User: The target is a DUF4327 domain-containing protein from Moorena. Its site is a largely helical surface with adjoining loops, and the binder is a nanobody.

Target sequence: MTQTVTHPMVKLQRHVRSLAESKIIKPSDSLWKIALLYGDEWSYWKQELTEFGFTMQDPISDLLAVEAWDEE

Starting nanobody: EVQLVESGGGLVQPGGSLTLSCAASGSISSILATAWYRQAPGKKRELVAGINPGGSTLYMDSVKGRFTISRDNAKNSVYLQMNSLRAEDTAVYYCAAYVQYGRGPPSDYWGQGTLVTVSS

Here is the predicted structure of the unmutated complex.
Amino acid sequence: MTQTVTHPMVKLQRHVRSLAESKIIKPSDSLWKIALLYGDEWSYWKQELTEFGFTMQDPISDLLAVEAWDEE
Amino acid sequence: EVQLVESGGGLVQPGGSLTLSCAASGSISSILATAWYRQAPGKKRELVAGINPGGSTLYMDSVKGRFTISRDNAKNSVYLQMNSLRAEDTAVYYCAAYVQYGRGPPSDYWGQGTLVTVSS
């Protein structure tokens, strides 16, 4: 058994983690900073985040703490 | 609904300064953040700076130290002070407001844009 299923939200997590490691954002910042950074591309991600119960006021650390996403 | 009106664009020489204003009206109590974006001809619209109602800010590296975003809650306005302007700052500047009601889906609203030209 060698295959892992990569949920689309994993791509967002990876990019956001990279932004935090580069100190462009802090994990204690709110998700609205991610919305700003994604600009025109945010329309896609805002729907996905809302479906998983996130709000723009939630801390970035909450997004980064998700270890598994439901495969649907 | 939120309406945004930008003003303050114009022609300026390199090294000059300009202040952009973004006046918000309508259902403004749910604005989570306000930002300035810019778009040069043939390029993708890019973030410049953002601010939330509490005064927390975000700046892109290309403008850090030269641009300052600020807000005046009494006037429901956000400002972008642009100093040490360069030719590469030439663009149409857009104000955007990000709004969310409770846990509902967020919405974004955009102004019409104001042109900044930096040319000698």
């Amino acid at each position: 058994m060698t295959q892992t299923v990569t949920h689309p939200m994993v791509k967002l997590q990876r990019h956001v983690r990279s932004l935090a490691e580069s100190k462009i954002i802090k994990p204690s910042d709110s998700l609205w900073k991610i919305a700003l950074l994604y600009g025109d591309e945010w329309s896609y991600w805002k729907q996905e985040l809302t479906e998983f119960g996130f709000t723009m006021q939630d801390p970035i650390s909450d997004l980064l703490a998700v270890e598994a996403w439901d495969e649907e | 609904e939120v309406q945004l009106v930008e003003s303050g664009g114009g022609l300026v020489q390199p090294g000059g300064s300009l202040t952009l204003s973004c006046a918000a009206s309508g259902s403004i109590s749910s604005i989570l953040a306000t930002a300035w974006y810019r778009q040069a001809p043939g390029k993708k619209r890019e973030l410049v700076a953002g601010i939330n109602p509490g005064g927390s800010t975000l700046y892109m590296d290309s403008v850090k130290g030269r641009f300052t975003i600020s807000r005046d809650n009494a006037k429901n306005s956000v400002y972008l002070q642009m100093n040490s302007l360069r030719a590469e700052d030439t663009a149409v500047y857009y104000c955007a407001a990000y709004v969310q009601y409770g846990r509902g889906p967020p919405s974004d609203y955009w102004g019409q844009g104001t042109l900044v030209t930096v040319s000698s």

How do they meet?

Expert: The structures and binding effects described here, however plausible, are computed predictions rather than measurements. Numbering is sequential along each chain, with no antibody scheme.

The binder's Ala35, Tyr37, Leu47, Leu58 and Tyr98 surround target Leu36, while its Ala33 and Asn52 lie against target Trp32. The CDR3 loop reaches target Lys46 and Met56. Each candidate makes a substitution in the running best, initially this design.

User: Does the Gly50Asp candidate hold on to the target more tightly?

Expert: Seemingly not; its predicted grip loosens greatly. Gly50 in CDR2 only grazes target Leu36, and with aspartate no reliable binding arrangement emerges. A likely explanation is that there is little room for a side chain here, especially a charged one beside a hydrophobic leucine.

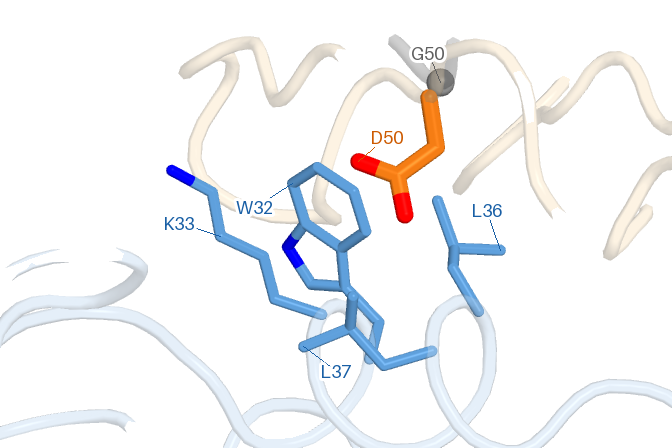
Gly50Asp overlaid on the earlier pose near target Trp32, Lys33, Leu36 and Leu37, with the old residue gray, the new orange and the target's blue. These views use one predicted model apiece and draw its polar contacts as dashes; a bond that most other predictions lack is treated as absent in the text.

User: If the running best acquires Ser56Val, which direction does binding move?

Expert: Downward, the prediction says. Ser56 in CDR2 lightly brushes target Trp32 and Lys33. The valine candidate cannot be placed with confidence, so contacts do not explain the loss, though a branched, nonpolar group may suit this edge poorly.

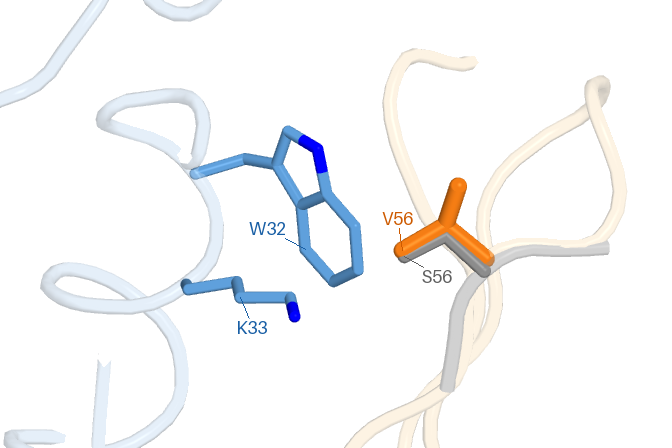
Ser56Val with target Trp32 and Lys33.

User: Would Ala35Tyr bind weaker than the running best, or stronger?

Expert: Far weaker, by prediction. The binder's Ala35, in CDR1, rests its methyl group against target Leu36. With tyrosine the complex becomes uncertain, which suggests that a large ring cannot fit where that methyl sits.

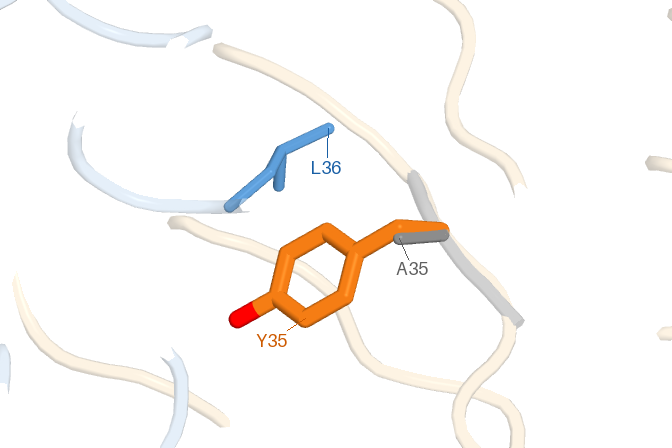
Ala35Tyr laid onto the earlier pose, beside target Leu36.

User: Does Arg103Gly tighten the hold?

Expert: Seemingly not; the modelled hold loosens. Arg103 in CDR3 hydrogen-bonds to the backbone of target Gly53 and leans on target Thr55. The glycine candidate has no dependable pose. Removing the side chain presumably sacrifices those contacts and may make the loop floppier.

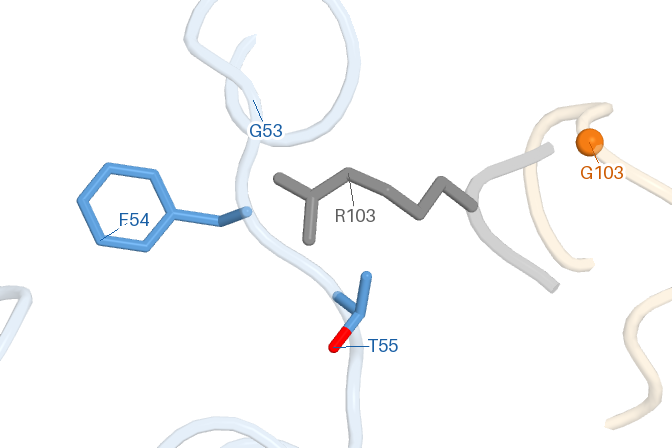
Arg103Gly laid onto the earlier pose, with target Gly53, Phe54 and Thr55.

User: Suppose the running best takes Tyr98Leu. Which way does binding go?

Expert: Upward, as computed, and this becomes the running best. Tyr98 in CDR3 touches target Ala35, Leu36 and Trp42, whereas leucine lies against target Trp32 and Ala35. Binder Ala33 also gains contact with target Leu36.

There are losses too: binder Leu32 leaves target Gln57, and binder Gln100 gives up target Thr55 and its hydrogen bond to the target's Met56 backbone. The smaller hydrophobic side chain may seat the central patch well enough to outweigh them.

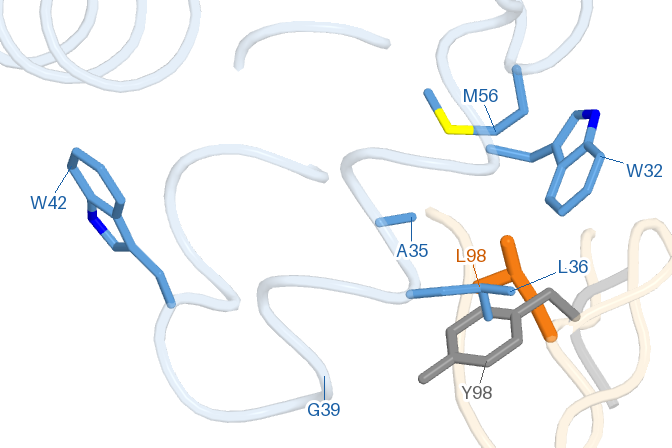
Tyr98Leu among target Trp32, Ala35, Leu36 and Trp42.

User: Would Ser56Glu make binding weaker or stronger?

Expert: Probably neither; the predictions are roughly equal, so serine stays. Where serine only skims target Trp32 and Lys33, glutamate packs against both and forms a salt bridge with the lysine. It also approaches the negatively charged target Asp29, and that repulsion may cancel the gain.

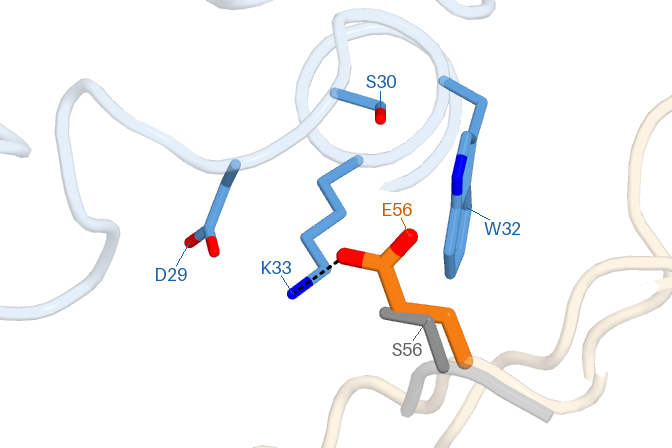
Ser56Glu with target Asp29, Ser30, Trp32 and Lys33.

User: Does the Asp108Leu candidate grip more tightly?

Expert: Seemingly yes, with a large predicted gain, so it joins Tyr98Leu in the running best. Asp108 in CDR3 forms a salt bridge with target Lys46 but sits near the like charge of target Asp40. Leucine instead rests on target Gly39.

Elsewhere, binder Tyr37, Leu98 and Pro105 pick up contacts with target Leu36, Met56 and Lys46 respectively, while binder Ala33 loses target Leu36. Relieving the repulsion and adding nonpolar packing appear to be worth more than the salt bridge.

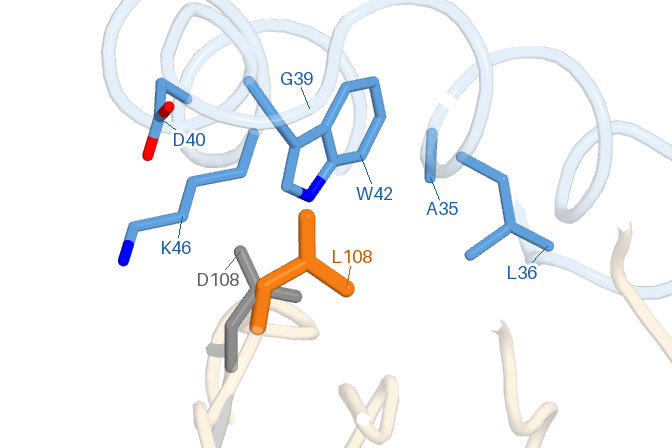
Asp108Leu near target Gly39, Asp40, Trp42 and Lys46.

User: If Leu32Ile is added, where does binding move?

Expert: Probably nowhere; computed binding stays flat, and leucine is kept. Leu32 in CDR1 touches target Met56. Isoleucine preserves that contact and adds target Trp32 without evident benefit, so either hydrophobic shape seems to serve.

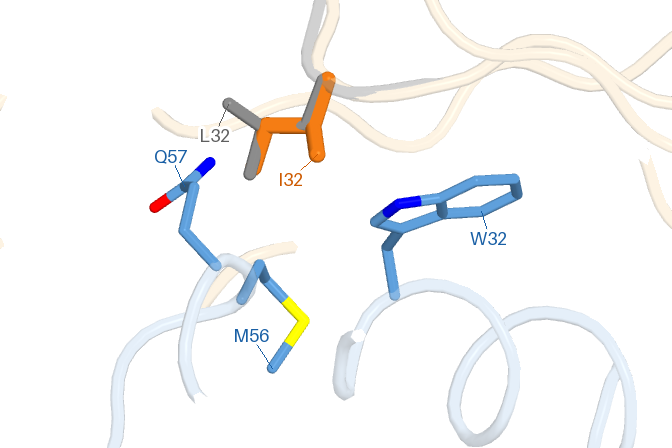
Leu32Ile with target Trp32, Met56 and Gln57.

User: Is the Asn52Asp candidate weaker than the running best, or stronger?

Expert: Weaker, according to the prediction. Asn52 in CDR2 lies against target Trp32. Aspartate keeps that packing and adds a hydrogen bond to the tryptophan, while binder Pro105 gains target Gln47. These contacts do not explain the decline; perhaps partly burying a charge costs more than the bond repays.

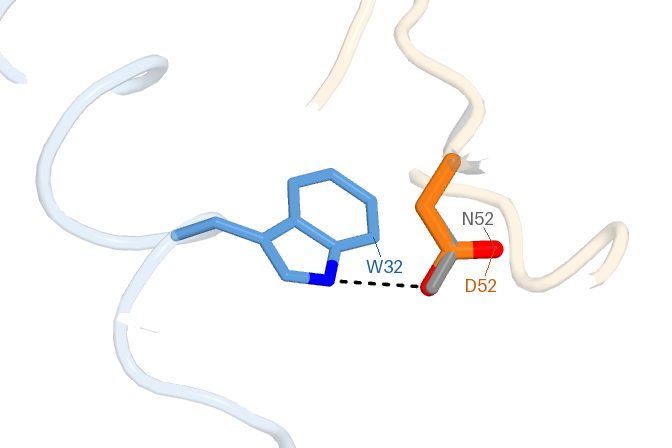
Asn52Asp beside target Trp32.

User: Does Leu58Glu give a firmer hold?

Expert: Seemingly not; the expected hold is much looser. Leu58 in CDR2 nestles against target Lys33 and Leu37, and the glycine-free side of that patch offers nonpolar surface. Glutamate might seem a natural partner for lysine, yet it yields no trustworthy pose. This position probably depends on hydrophobic contact with the leucine and the lysine's carbon chain.

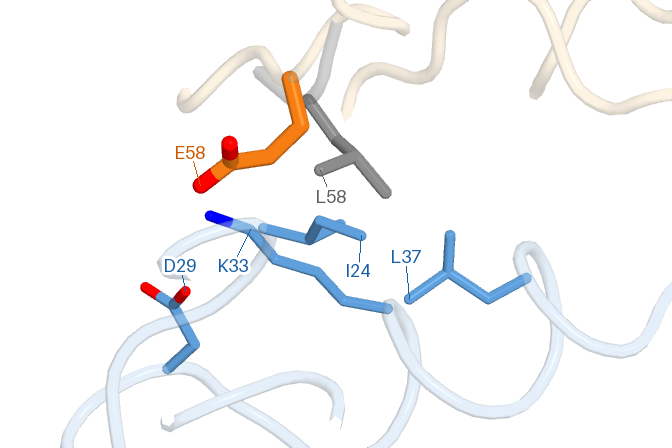
Leu58Glu laid onto the earlier pose, with target Ile24, Asp29, Lys33 and Leu37.

User: With Leu98Pro in the running best, which direction would binding take?

Expert: Steeply downward, as modelled. Leu98 spans target Trp32, Ala35 and Met56, whereas the proline candidate has no convincing placement. Proline has less reach and restricts the backbone, so it may both empty that space and distort CDR3.

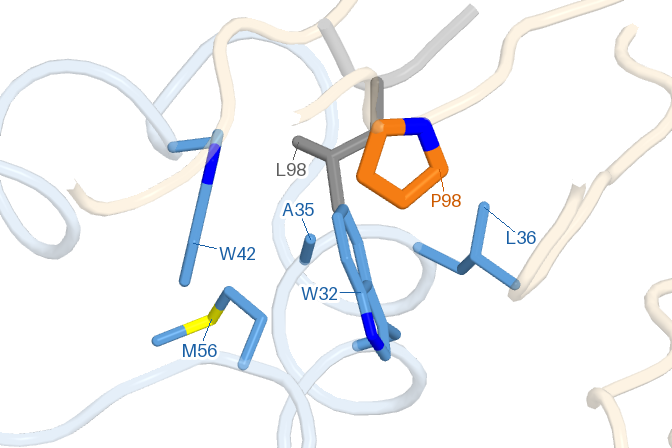
Leu98Pro among target Trp32, Ala35, Leu36, Trp42 and Met56.

User: Would Pro106Tyr bind more weakly or more strongly?

Expert: More weakly, the prediction suggests. In the running best, Pro106 in CDR3 touches target Met56, and its backbone hydrogen-bonds to target Trp42. Tyrosine retains both and adds target Thr55, so lost contacts are no explanation. Proline's rigidity may help shape the loop.

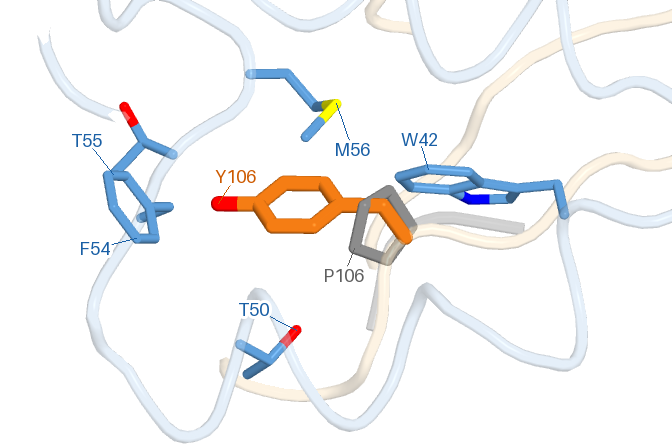
Pro106Tyr with target Trp42, Thr55 and Met56.

User: Does the Ile51Phe candidate hold on more tightly?

Expert: Seemingly not; its computed grip slackens sharply. Ile51 in CDR2 hardly reaches target Trp32, yet phenylalanine leaves the binding arrangement unresolved. The isoleucine may mainly support the nanobody's own structure, where a bulkier ring could displace the loop.

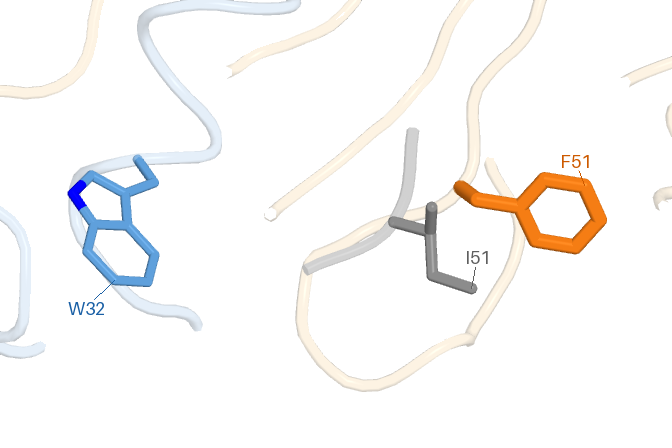
Ile51Phe near target Trp32.

User: If the running best acquires Pro106Phe, how does binding shift?

Expert: Far downward, by prediction. Phenylalanine still touches target Met56, but the backbone hydrogen bond switches from target Trp42 to target Lys46, against which it also packs. Binder Pro105 loses its packing on that lysine, binder Ser107 loses its hydrogen bond to it, and binder Tyr37 no longer packs against target Leu36. Together with the tyrosine result, this suggests that proline keeps its neighbors in position.

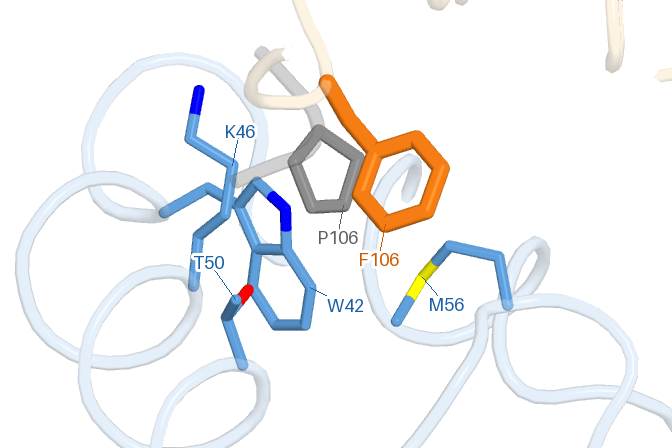
Pro106Phe with target Trp42, Lys46, Thr50 and Met56.

User: Would Leu108Ile come out weaker or stronger?

Expert: Probably neither; modelled binding is about equal, and leucine remains. Isoleucine keeps the contact with target Gly39 and adds target Trp42, while binder Trp110 also reaches that glycine. Being uncharged and hydrophobic seems to matter more here than the exact branching.

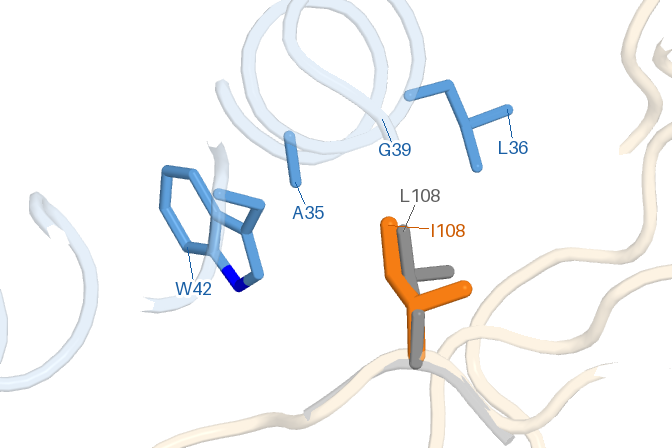
Leu108Ile with target Ala35, Leu36, Gly39 and Trp42.

User: Does Ala33Trp strengthen the grip?

Expert: Seemingly not; the predicted grip is far weaker. Ala33 in CDR1 sits directly against target Trp32, and no credible pose emerges with tryptophan in its place. As at binder position 35, a large ring probably crowds a space suited to a methyl group.

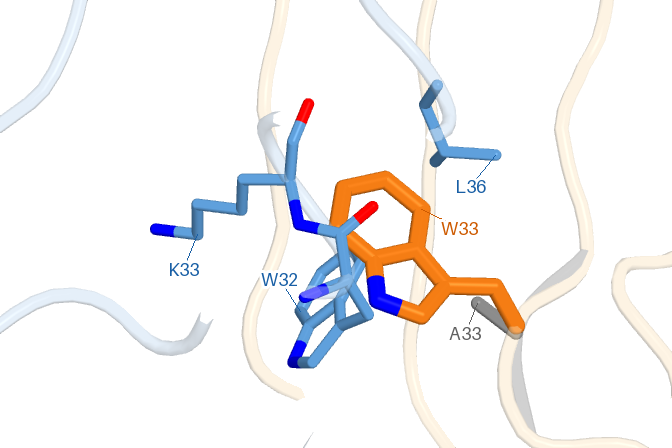
Ala33Trp laid onto the earlier pose, with target Trp32, Lys33 and Leu36.

User: Suppose Ser56Pro goes in. Which way does binding move?

Expert: Sharply downward, as computed. Serine's faint contact with target Trp32 and Lys33 becomes a faint contact with the tryptophan alone. So small a change hardly accounts for the drop; proline may force an unsuitable backbone shape on CDR2.

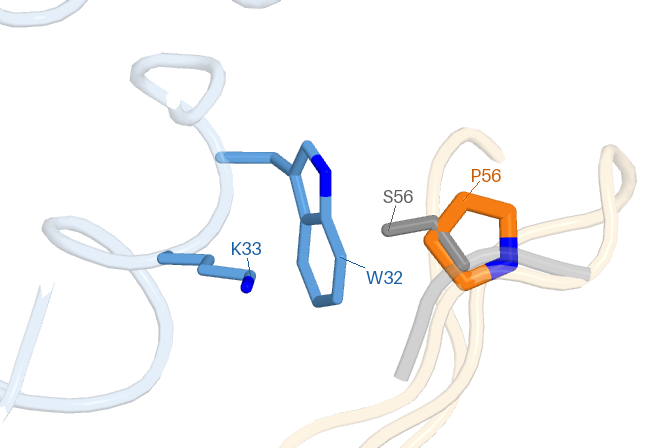
Ser56Pro beside target Trp32 and Lys33.

User: Would Ser56Trp bind weaker than the running best, or stronger?

Expert: Much weaker, the prediction indicates. Tryptophan packs against target Lys33, which serine only brushes, but loses the light touch on target Trp32. The contacts leave the size of the loss unexplained. With valine and proline also unfavorable and glutamate tolerated, this position appears to prefer a polar, adaptable residue.

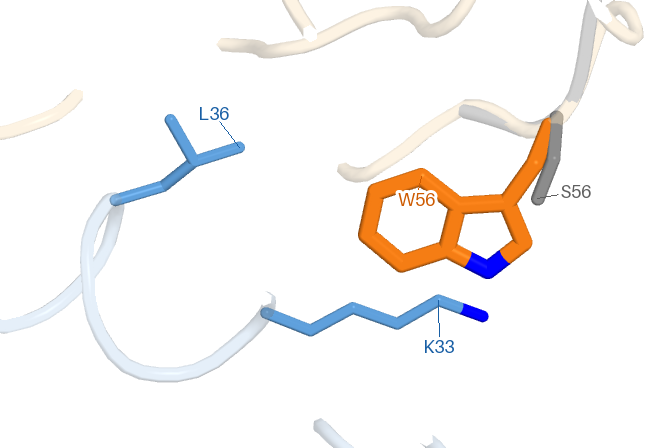
Ser56Trp with target Lys33 and Leu36, the old binder laid onto the new pose.

User: Does the Arg103Tyr candidate hold the target more tightly?

Expert: Seemingly not; its expected grip stays similar, so arginine is retained. In the running best, Arg103 only skims target Thr50, and tyrosine does the same. The loss with glycine arises in the starting design, where arginine is more engaged, and may also reflect glycine's flexibility.

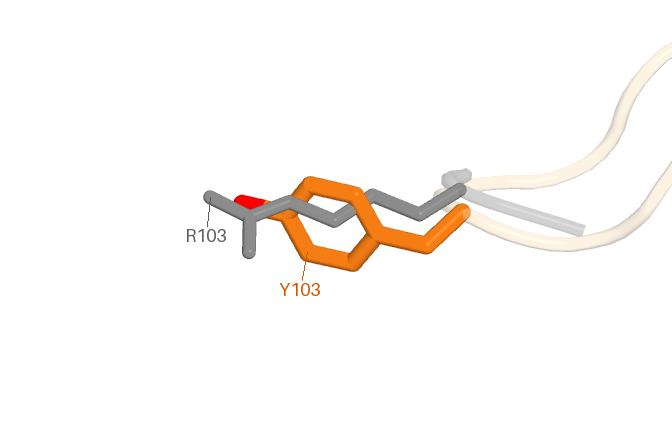
Arg103Tyr, with no target residue close enough to be drawn.

User: Which design is best overall?

Expert: The one carrying Tyr98Leu and Asp108Leu, which is predicted to bind far better than the start.

Final sequence: EVQLVESGGGLVQPGGSLTLSCAASGSISSILATAWYRQAPGKKRELVAGINPGGSTLYMDSVKGRFTISRDNAKNSVYLQMNSLRAEDTAVYYCAALVQYGRGPPSLYWGQGTLVTVSS

Its interface is modelled with confidence and draws on the framework as well as the loops. Binder Lys44 and Arg45 form salt bridges with target Glu41 and Asp40 respectively. Binder Tyr37 hydrogen-bonds to the backbone of target Leu36, and binder Leu47 and Met60 cover target Leu37.

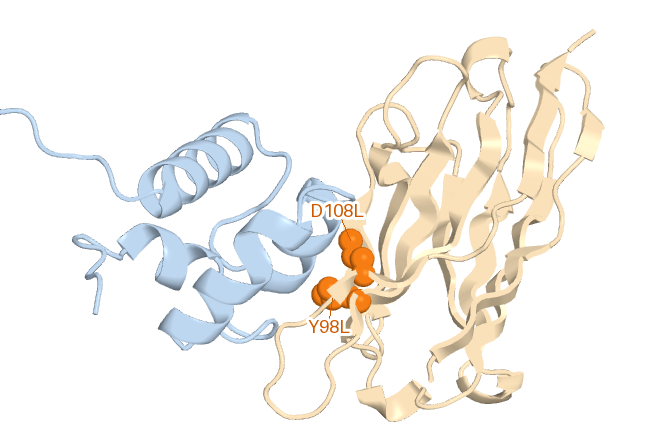
The whole final complex, target pale blue and binder pale orange, with the Tyr98Leu and Asp108Leu side chains as orange spheres.

User: What does this target want from a binder?

Expert: The predictions favor close hydrophobic coverage of target Trp32, Ala35, Leu36, Leu37 and Met56. On the binder, that means leucine at 58 and 98, leucine or isoleucine at 32, and small residues at 33, 35 and 50. Position 108, near target Gly39 and Asp40, favors leucine or isoleucine over aspartate. Binder Ile51 and Pro106 are worth keeping, probably for loop shape, along with neutral asparagine at 52 and a polar residue at 56. Position 103 accepts arginine or tyrosine.

They disfavor negative charge at binder positions 50, 52, 58 and 108, aromatic bulk at 33, 35, 51, 56 and 106, proline at 56 or 98, valine at 56 and glycine at 103. Extra contacts alone do not ensure better predicted binding: a side chain also has to suit the available space, the nearby charges and the loop that carries it.